# Nanobody design against an Actinomycetes ABC transporter ATP-binding protein

Target sequence: MTVLAVRDLSVSVGDTELVKDVSLEIGAGERVGLIGESGSGKSLTASAVMGLLSEELDVSGSVELDSRQLLGMPERELSRLRGRAMSMVFQEPMTALNPSMQVGKQVAEVMRLHRTHQDPKAAAVELLDRVRLPDPRRAAKAYPHQLSGGQRQRVMLAIALANNPSLLICDEPTTALDVTVQAQILDLILANTRESALLFITHDLAVVATVCERVLVMYDGQIVESGMVRDVFTAPEHRYTQQLLASSDLEVTDENGRLRTVSHD

Starting nanobody, numbered sequentially along the chain: EVQLVESGGGLVQPGGSLTLSCAASGFPFIPIFDAWYRQAPGKKRELVAGIRGGSSTTYMDSVKGRFTISRDNAKNSVYLQMNSLRAEDTAVYYCATLIRYGFSYRLVWGQGTLVTVSS

Folding the sequences together gives this model.
């Protein structure tokens, strides 16, 4: 079932197109990677989908969430979708968390604002447990500065998942984390989005190979290649994709062109 | 916050050259799109040149071949080399940078620098 349908999406500043006729679809339970170098338009595309671009930018095309057109929707209606039907996980949890508010209250607040739970306080503690925060009742009373970076990321993930969104956009969600914490956060994302559409934006090709089924390669505002991750990563057709793979540490796709999914014994 | 400061404007004769500079300061940011705009008296502000990701450039038709936009990432600065200047190029020139600001994208503007082309 299609959750997100983007058709001919363009984003411009004056006469300059920064995102150029981008089309993509994501179904329920499907995980799609969006890769490319910084400035290729990945995050700008995500922000356009979420309706987060300033009025100085011209957006055209079609963005449908659960068959509902988002482009042209009033901000008051879009704000009711953000945090409920669609959510976003960002790279920097401290910019997303209120430093003067207990983290359990912040999780409960998103539930209360959207009226999705009868007892938001209790539900927030359960969600903090589900994202593997130790001693979740005590952790709920902590302020962000009292938590580690990985713990703050788990709180941000809890906020994003609080209302079981149809669409979750992950914009570089693990880039600032050490490899052990990264693996844990990725596992939590996957465990809690089995029925959601997931758009995963990253420059880390190994992460995409591990968690995504399909990948779109973005260059200069355009999708230049797309397909199943295995096909694109082992037999790239577009020159940019070939260059991107060659410059990465793609020893993950060993000398036989296979993706490495097994650690080793 | 990000601040942009233009410099390099002044009085020049027709056929002359100027280099405009735009220095960015403030918190670290990733520039998505840098541009020079200009506004002549009584006219709307118009895009003169843009550069995306440090590589893809665009120019208004009347300045193609005469103006060159560039970016120096190490100095966090954007330049506009203006050659073969004409009286019609007289305007206040503004630099602008599209940056990611919080959860959204925002176009940040400088204060402008005056270029006067007169014999």
């Amino acid at each position: 079932m299609t959750v997100l349908a983007v058709r001919d999406l363009s984003v411009s500043v004056g006469d300059t197109e920064l995102v150029k006729d981008v089309s993509l679809e994501i179904g329920a339970g499907e995980r799609v990677g969006l890769i490319g170098e910084s400035g290729s338009g990945k995050s700008l595309t995500a922000s356009a989908v979420m309706g987060l671009l300033s009025e100085e930018l011209d957006v055209s095309g079609s963005v449908e969430l659960d068959s509902r057109q988002l482009l042209g929707m009033p901000e008051r209606e879009l704000s009711r979708l953000r945090g409920r039907a669609m959510s976003m996980v960002f790279q920097e949890p401290m910019t997303a968390l209120n430093p003067s508010m207990q983290v359990g209250k912040q999780v409960a607040e998103v539930m209360r604002l959207h009226r999705t739970h009868q007892d938001p306080k209790a539900a927030a503690v359960e969600l903090l447990d589900r994202v593997r925060l130790p001693d979740p009742r005590r952790a709920a009373k902590a302020y962000p500065h009292q938590l580690s970076g990985g713990q703050r990321q788990r709180v941000m993930l809890a906020i994003a998942l609080a209302n079981n969104p149809s669409l979750l956009i992950c914009d570089e969600p693990t880039t600032a984390l050490d490899v052990t914490v990264q693996a844990q956060i990725l596992d939590l994302i996957l465990a809690n989005t089995r029925e959601s559409a997931l758009l995963f934006i990253t420059h880390d090709l190994a992460v995409v190979a591990t968690v995504c089924e399909r990948v779109l390669v973005m260059y200069d505002g355009q999708i230049v290649e797309s397909g199943m991750v295995r096909d694109v990563f082992t037999a790239p057709e577009h020159r940019y994709t070939q260059q991107l793979l060659a410059s990465s540490d793609l020893e993950v796709t060993d000398e036989n062109g296979r993706l490495r999914t097994v650690s080793h014994d | 916050e990000v601040q942009l400061v233009e410099s390099g404007g002044g009085l020049v004769q027709p056929g002359g050259s100027l280099t405009l500079s735009c220095a960015a300061s403030g918190f670290p940011f990733i520039p998505i799109f840098d541009a020079w705009y200009r506004q002549a008296p009584g006219k709307k502000r118009e895009l003169v040149a843009g550069i995306r990701g440090g590589s893809s450039t665009t120019y208004m038709d009347s300045v193609k071949g005469r103006f060159t936009i560039s970016r120096d990432n190490a100095k966090n600065s954007v330049y506009l080399q203006m050659n073969s200047l004409r009286a019609e190029d007289t305007a206040v020139y503004y630099c602008a940078t599209l940056i990611r600001y919080g959860f959204s994208y925002r176009l940040v503007w400088g204060q402008g620098t005056l270029v006067t082309v007169s014999s």

Every structure and binding outcome here was predicted by computation, and nothing was measured.

## CDR3 and the surface around target S47 and L52

Step 1 made Y105F in the binder's CDR3, which ranked better and became the current lead. Like the tyrosine, F105 lay against target S43, L44, S47 and L53 and made a backbone hydrogen bond to S54. Binder R100 gained a hydrogen bond to target S43, but the contacts at 105 itself did not explain the improvement.

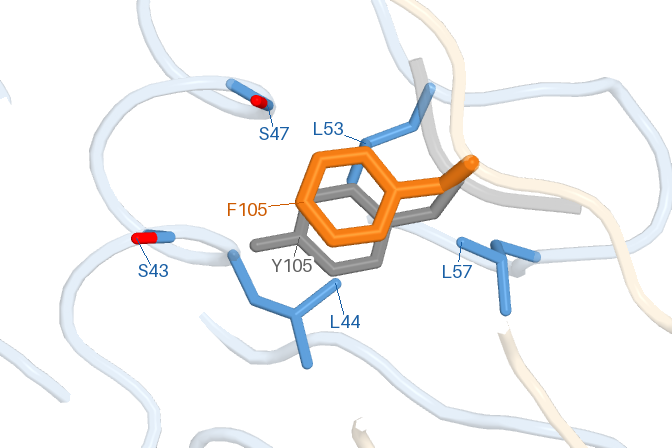
Y105F beside target S43, L44, S47 and L53, with the old side chain gray, the new one orange and target residues blue. Each close-up shows one of several predicted models, with close polar atoms joined by dashes; some don't hold up in repeat predictions, and the text doesn't count them.

Step 2 added F103P and S104Y, a pair that was predicted to be advantageous and was carried forward. F103 had touched target F90 and A96, whereas P103 sat against L52, M88 and F90 and made a backbone hydrogen bond to S47. S104 had lacked a steady partner in the current lead, and Y104 reached target L52. Fuller coverage of this nonpolar patch may have outweighed the loss of binder R100's contact with target F90 and binder R52's hydrogen bond to the target D220 backbone. Neither mutation could be credited alone.

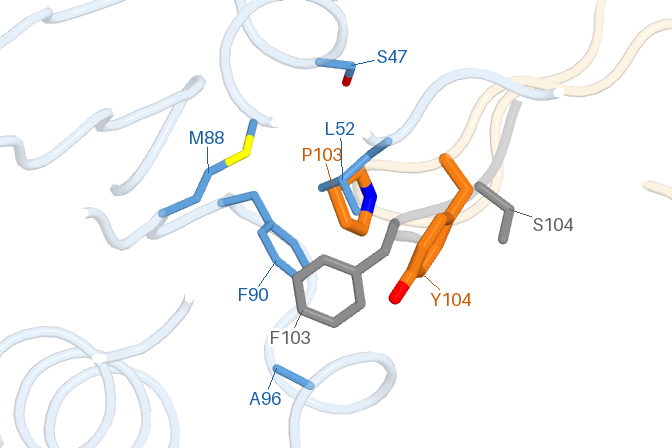
F103P and S104Y with target S47, L52, M88, F90 and A96.

Step 3 combined F105N with L107E and ranked far worse. F105 had covered target S43, L44, S47 and L53, and L107 had touched V13, but the variant could not be placed reliably. Putting polar side chains against these largely nonpolar partners was a plausible cause.

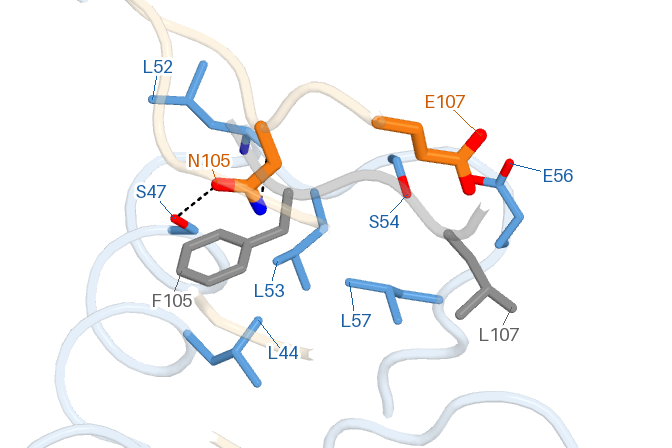
F105N and L107E near target L44, S47, L53, E56 and L57.

In step 4, the reversal F105Y was predicted to be tolerated, ranking about level, so F105 stayed. The tyrosine kept the same packing and added hydrogen bonds to the backbone of target L44, L52 and S54, while a few contacts shifted elsewhere. The earlier preference for phenylalanine apparently depended on the surrounding loop.

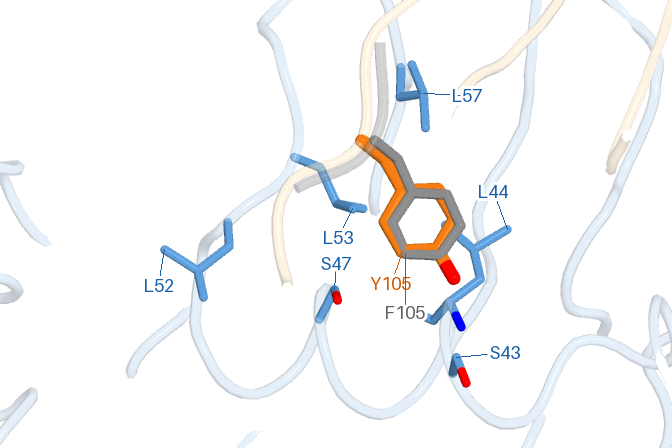
F105Y among target S43, L44, S47, L52 and L53.

## CDR2 and the base of CDR3

Step 5 paired R52P in CDR2 with L98H in CDR3 and was predicted to be severely damaging. R52 had hydrogen-bonded to the backbone of target L18, G39 and S40 and formed a salt bridge with D220, while L98 had rested on target L44 and L57. No trustworthy complex emerged, and the two effects could not be separated.

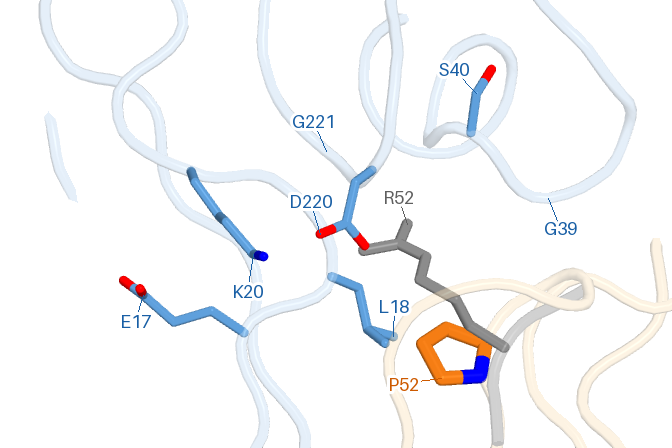
R52P with target L18, K20, G39, S40 and D220.

L98Y alone, in step 6, also ranked far below the current lead. The variant had no dependable binding position from which to read contacts. A bulky aromatic ring may not have fitted where leucine met target L44 and L57.

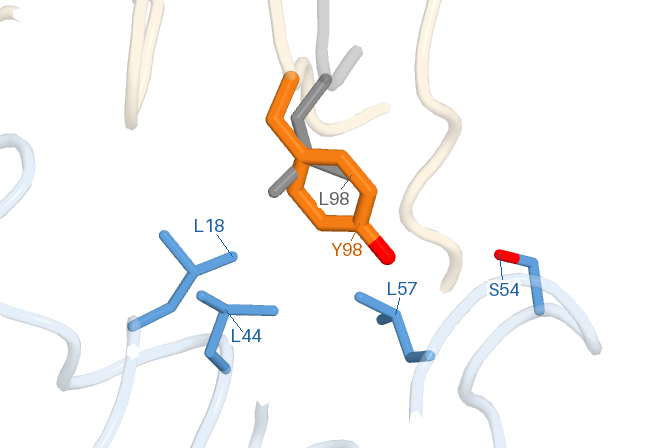
L98Y near target L18, L44, S54 and L57.

Step 7 tried L107Y, which ranked worse and was dropped. Both leucine and tyrosine leaned on target V13, so the contacts left the decline unexplained.

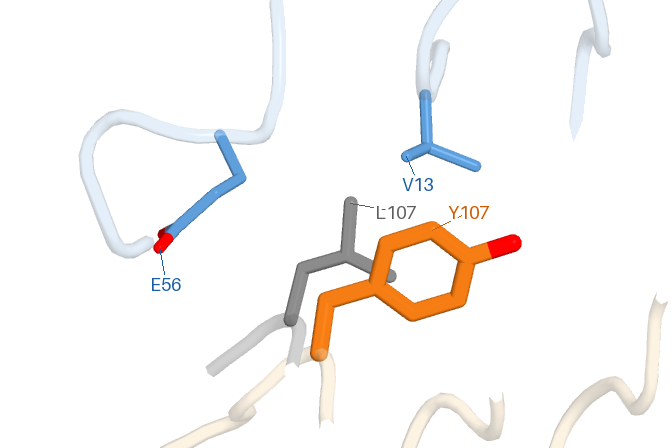
L107Y beside target V13 and E56.

## CDR3 against the target's leucines and D171

Y104L, in step 8, was predicted to be neutral, and the current lead kept Y104. Either side chain lay against target L52, suggesting that this contact needed nonpolar surface but not an aromatic ring.

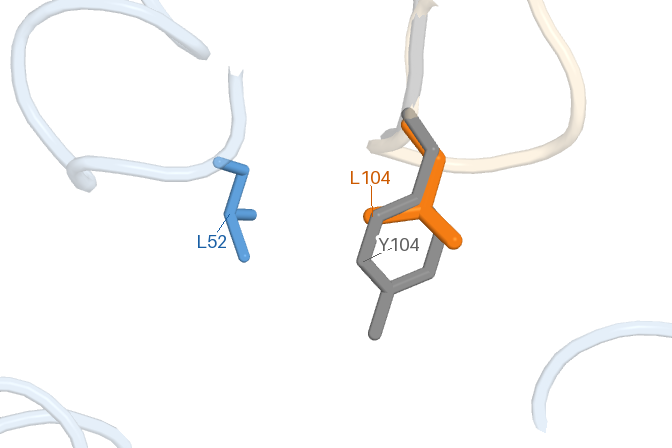
Y104L beside target L52.

Step 9 introduced R100E and L107K, and the pair ranked far worse. E100 kept the hydrogen bond to target S43, but arginine's salt bridge with target D171 gave way to neighbouring negative charges. K107 still touched target V13 and added a backbone hydrogen bond to E56, while binder L98 and Y104 lost target L44 and L52, respectively. Repulsion at D171 was a likely contributor, although R100E was not tested alone.

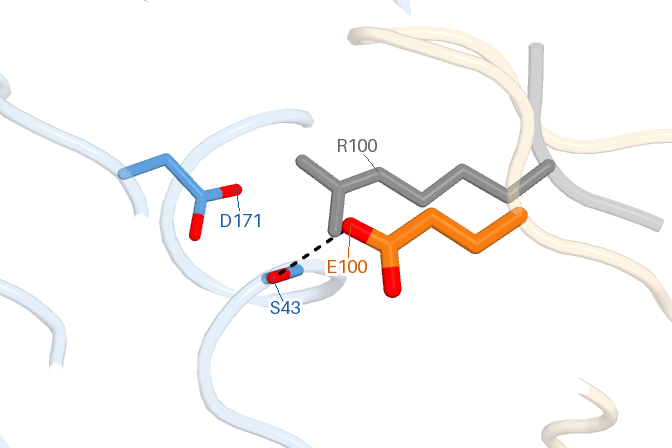
R100E with target S43 and D171.

Step 10, L98K, was predicted to be highly damaging. No credible bound arrangement was found. Leucine had met the hydrocarbon side chains of target L44 and L57, where a charged amine would probably lose water without gaining a partner.

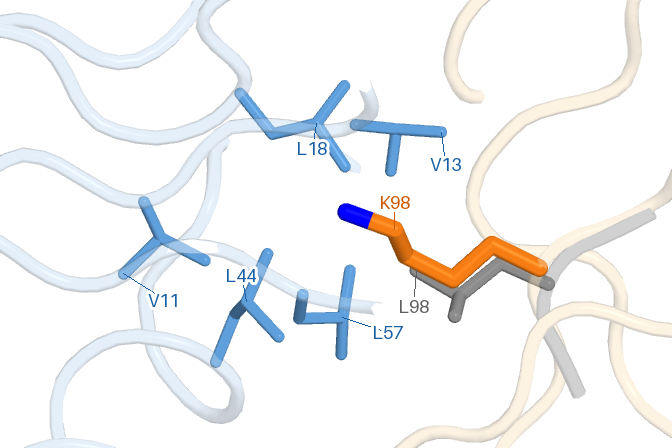
L98K laid onto the earlier design's pose, near target V13, L18, L44 and L57.

With R100F in step 11, the design ranked far worse. Its position on the target was uncertain, but phenylalanine could supply neither arginine's salt bridge to target D171 nor a side-chain hydrogen bond to S43. This single mutation pointed to those polar contacts as an anchor.

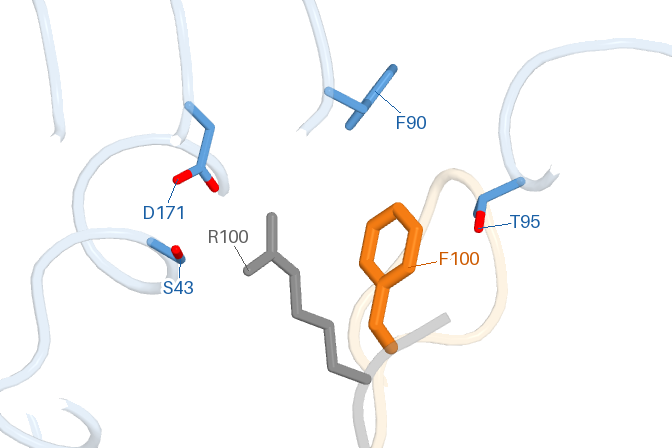
R100F near target S43, F90, T95 and D171.

## CDR2 near target D220 and the flanks of CDR3

Step 12 made R52Y, which was predicted to be damaging and was not kept. Y52 hydrogen-bonded to the backbone of target L18 and G41 and lay against L18 and G39. It removed a positive charge from beside target K20 but also gave up all contact with D220, which may have mattered more.

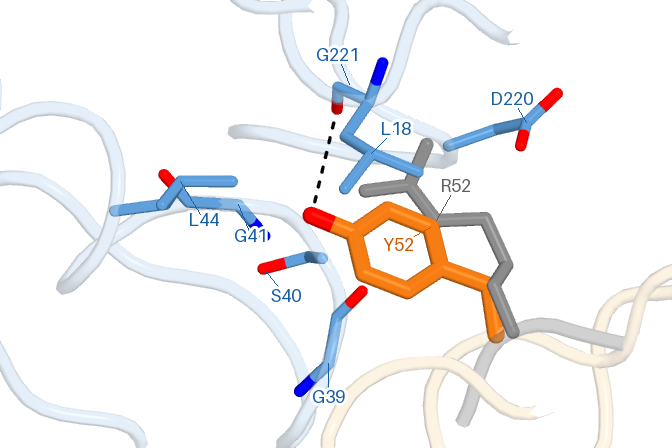
R52Y with target L18, G39, S40, G41 and D220.

L98R and Y104H, combined in step 13, ranked far worse. The original residues had touched target L44 and L57 from position 98 and L52 from position 104, and the variant yielded no reliable complex. This echoed the result for lysine at 98, though the histidine could have contributed.

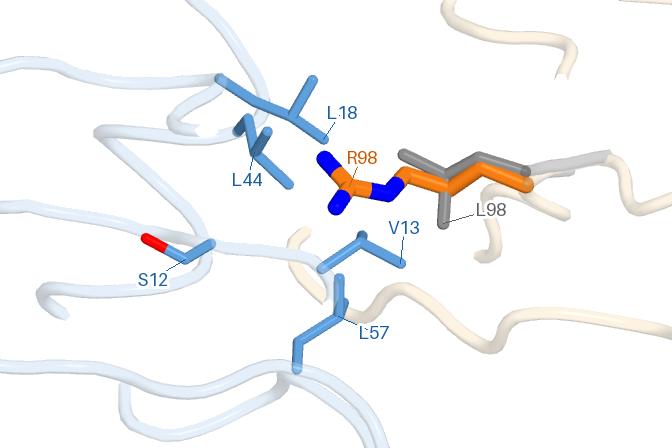
L98R laid onto the earlier design's pose, near target V13, L18, L44 and L57.

Step 14 brought together R100T and L107N, with a large predicted penalty. The binder could not be positioned with any certainty. Short, uncharged threonine could not replace the salt bridge to target D171, and asparagine seemed a poorer partner than leucine for target V13, so either mutation may have hurt.

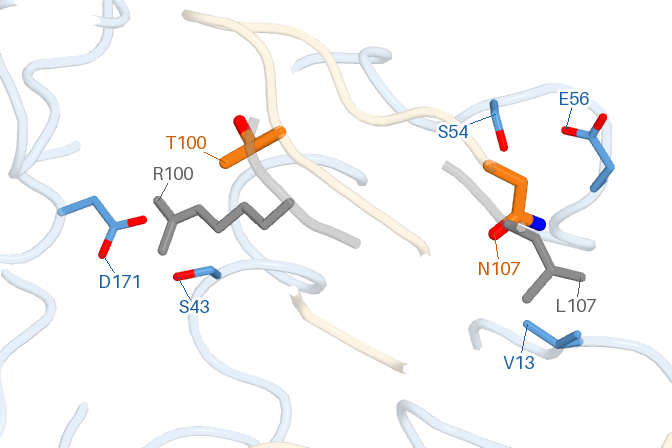
R100T and L107N near target V13, S43, E56 and D171.

Step 15 made R52T, which ranked far better and became the current lead. T52 gave up arginine's salt bridge and its hydrogen bonds to the target backbone, but still touched target L18 and hydrogen-bonded to D220, with no positive charge beside K20. Binder T58 gained packing and a hydrogen bond with target T16, and binder F33 reached V13, while binder L98 and L107 lost target L44 and V13, respectively. Since tyrosine had also removed the charge, threonine's advantage probably involved keeping D220 and being small enough to let its neighbours approach.

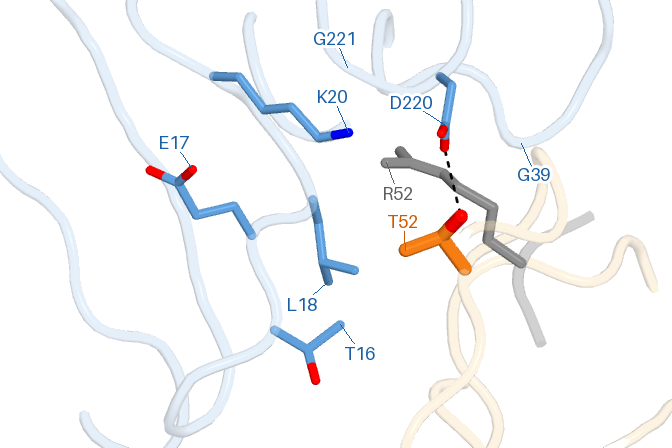
R52T with target T16, L18, K20, G39 and D220.

## The whole interface

The best design carried R52T, F103P, S104Y and Y105F. It ranked far better than the start, and its interface was predicted with confidence.

Final sequence: EVQLVESGGGLVQPGGSLTLSCAASGFPFIPIFDAWYRQAPGKKRELVAGITGGSSTTYMDSVKGRFTISRDNAKNSVYLQMNSLRAEDTAVYYCATLIRYGPYFRLVWGQGTLVTVSS

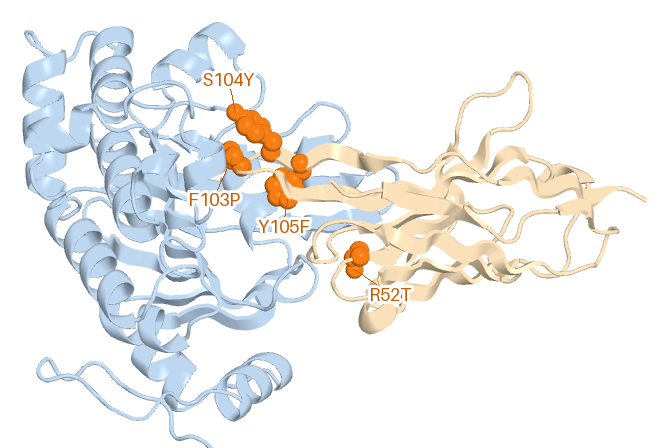
The final complex, with the target pale blue, the binder pale orange and side chains that differ from the start as orange spheres.

The predictions favored a largely nonpolar CDR3 with a charged anchor, R100, directed at target D171 and S43. Around it they favored leucine at 98 against target L57, an aromatic ring at 105 against L44 and L53, and tyrosine or leucine at 104 against L52. Proline at 103 met target M88 and F90, though it was only introduced alongside S104Y. At 107, leucine ranked above tyrosine.

Outside CDR3, the favored design placed F33 over target V13, T16 and L18, and small hydroxyl-bearing residues at the CDR2 contacts, with T52 and S56 bonding to target D220 and T58 to T16. The predictions argued against lysine or tyrosine at 98, losing the positive charge at 100, tyrosine at 52, and making 105 and 107 polar together.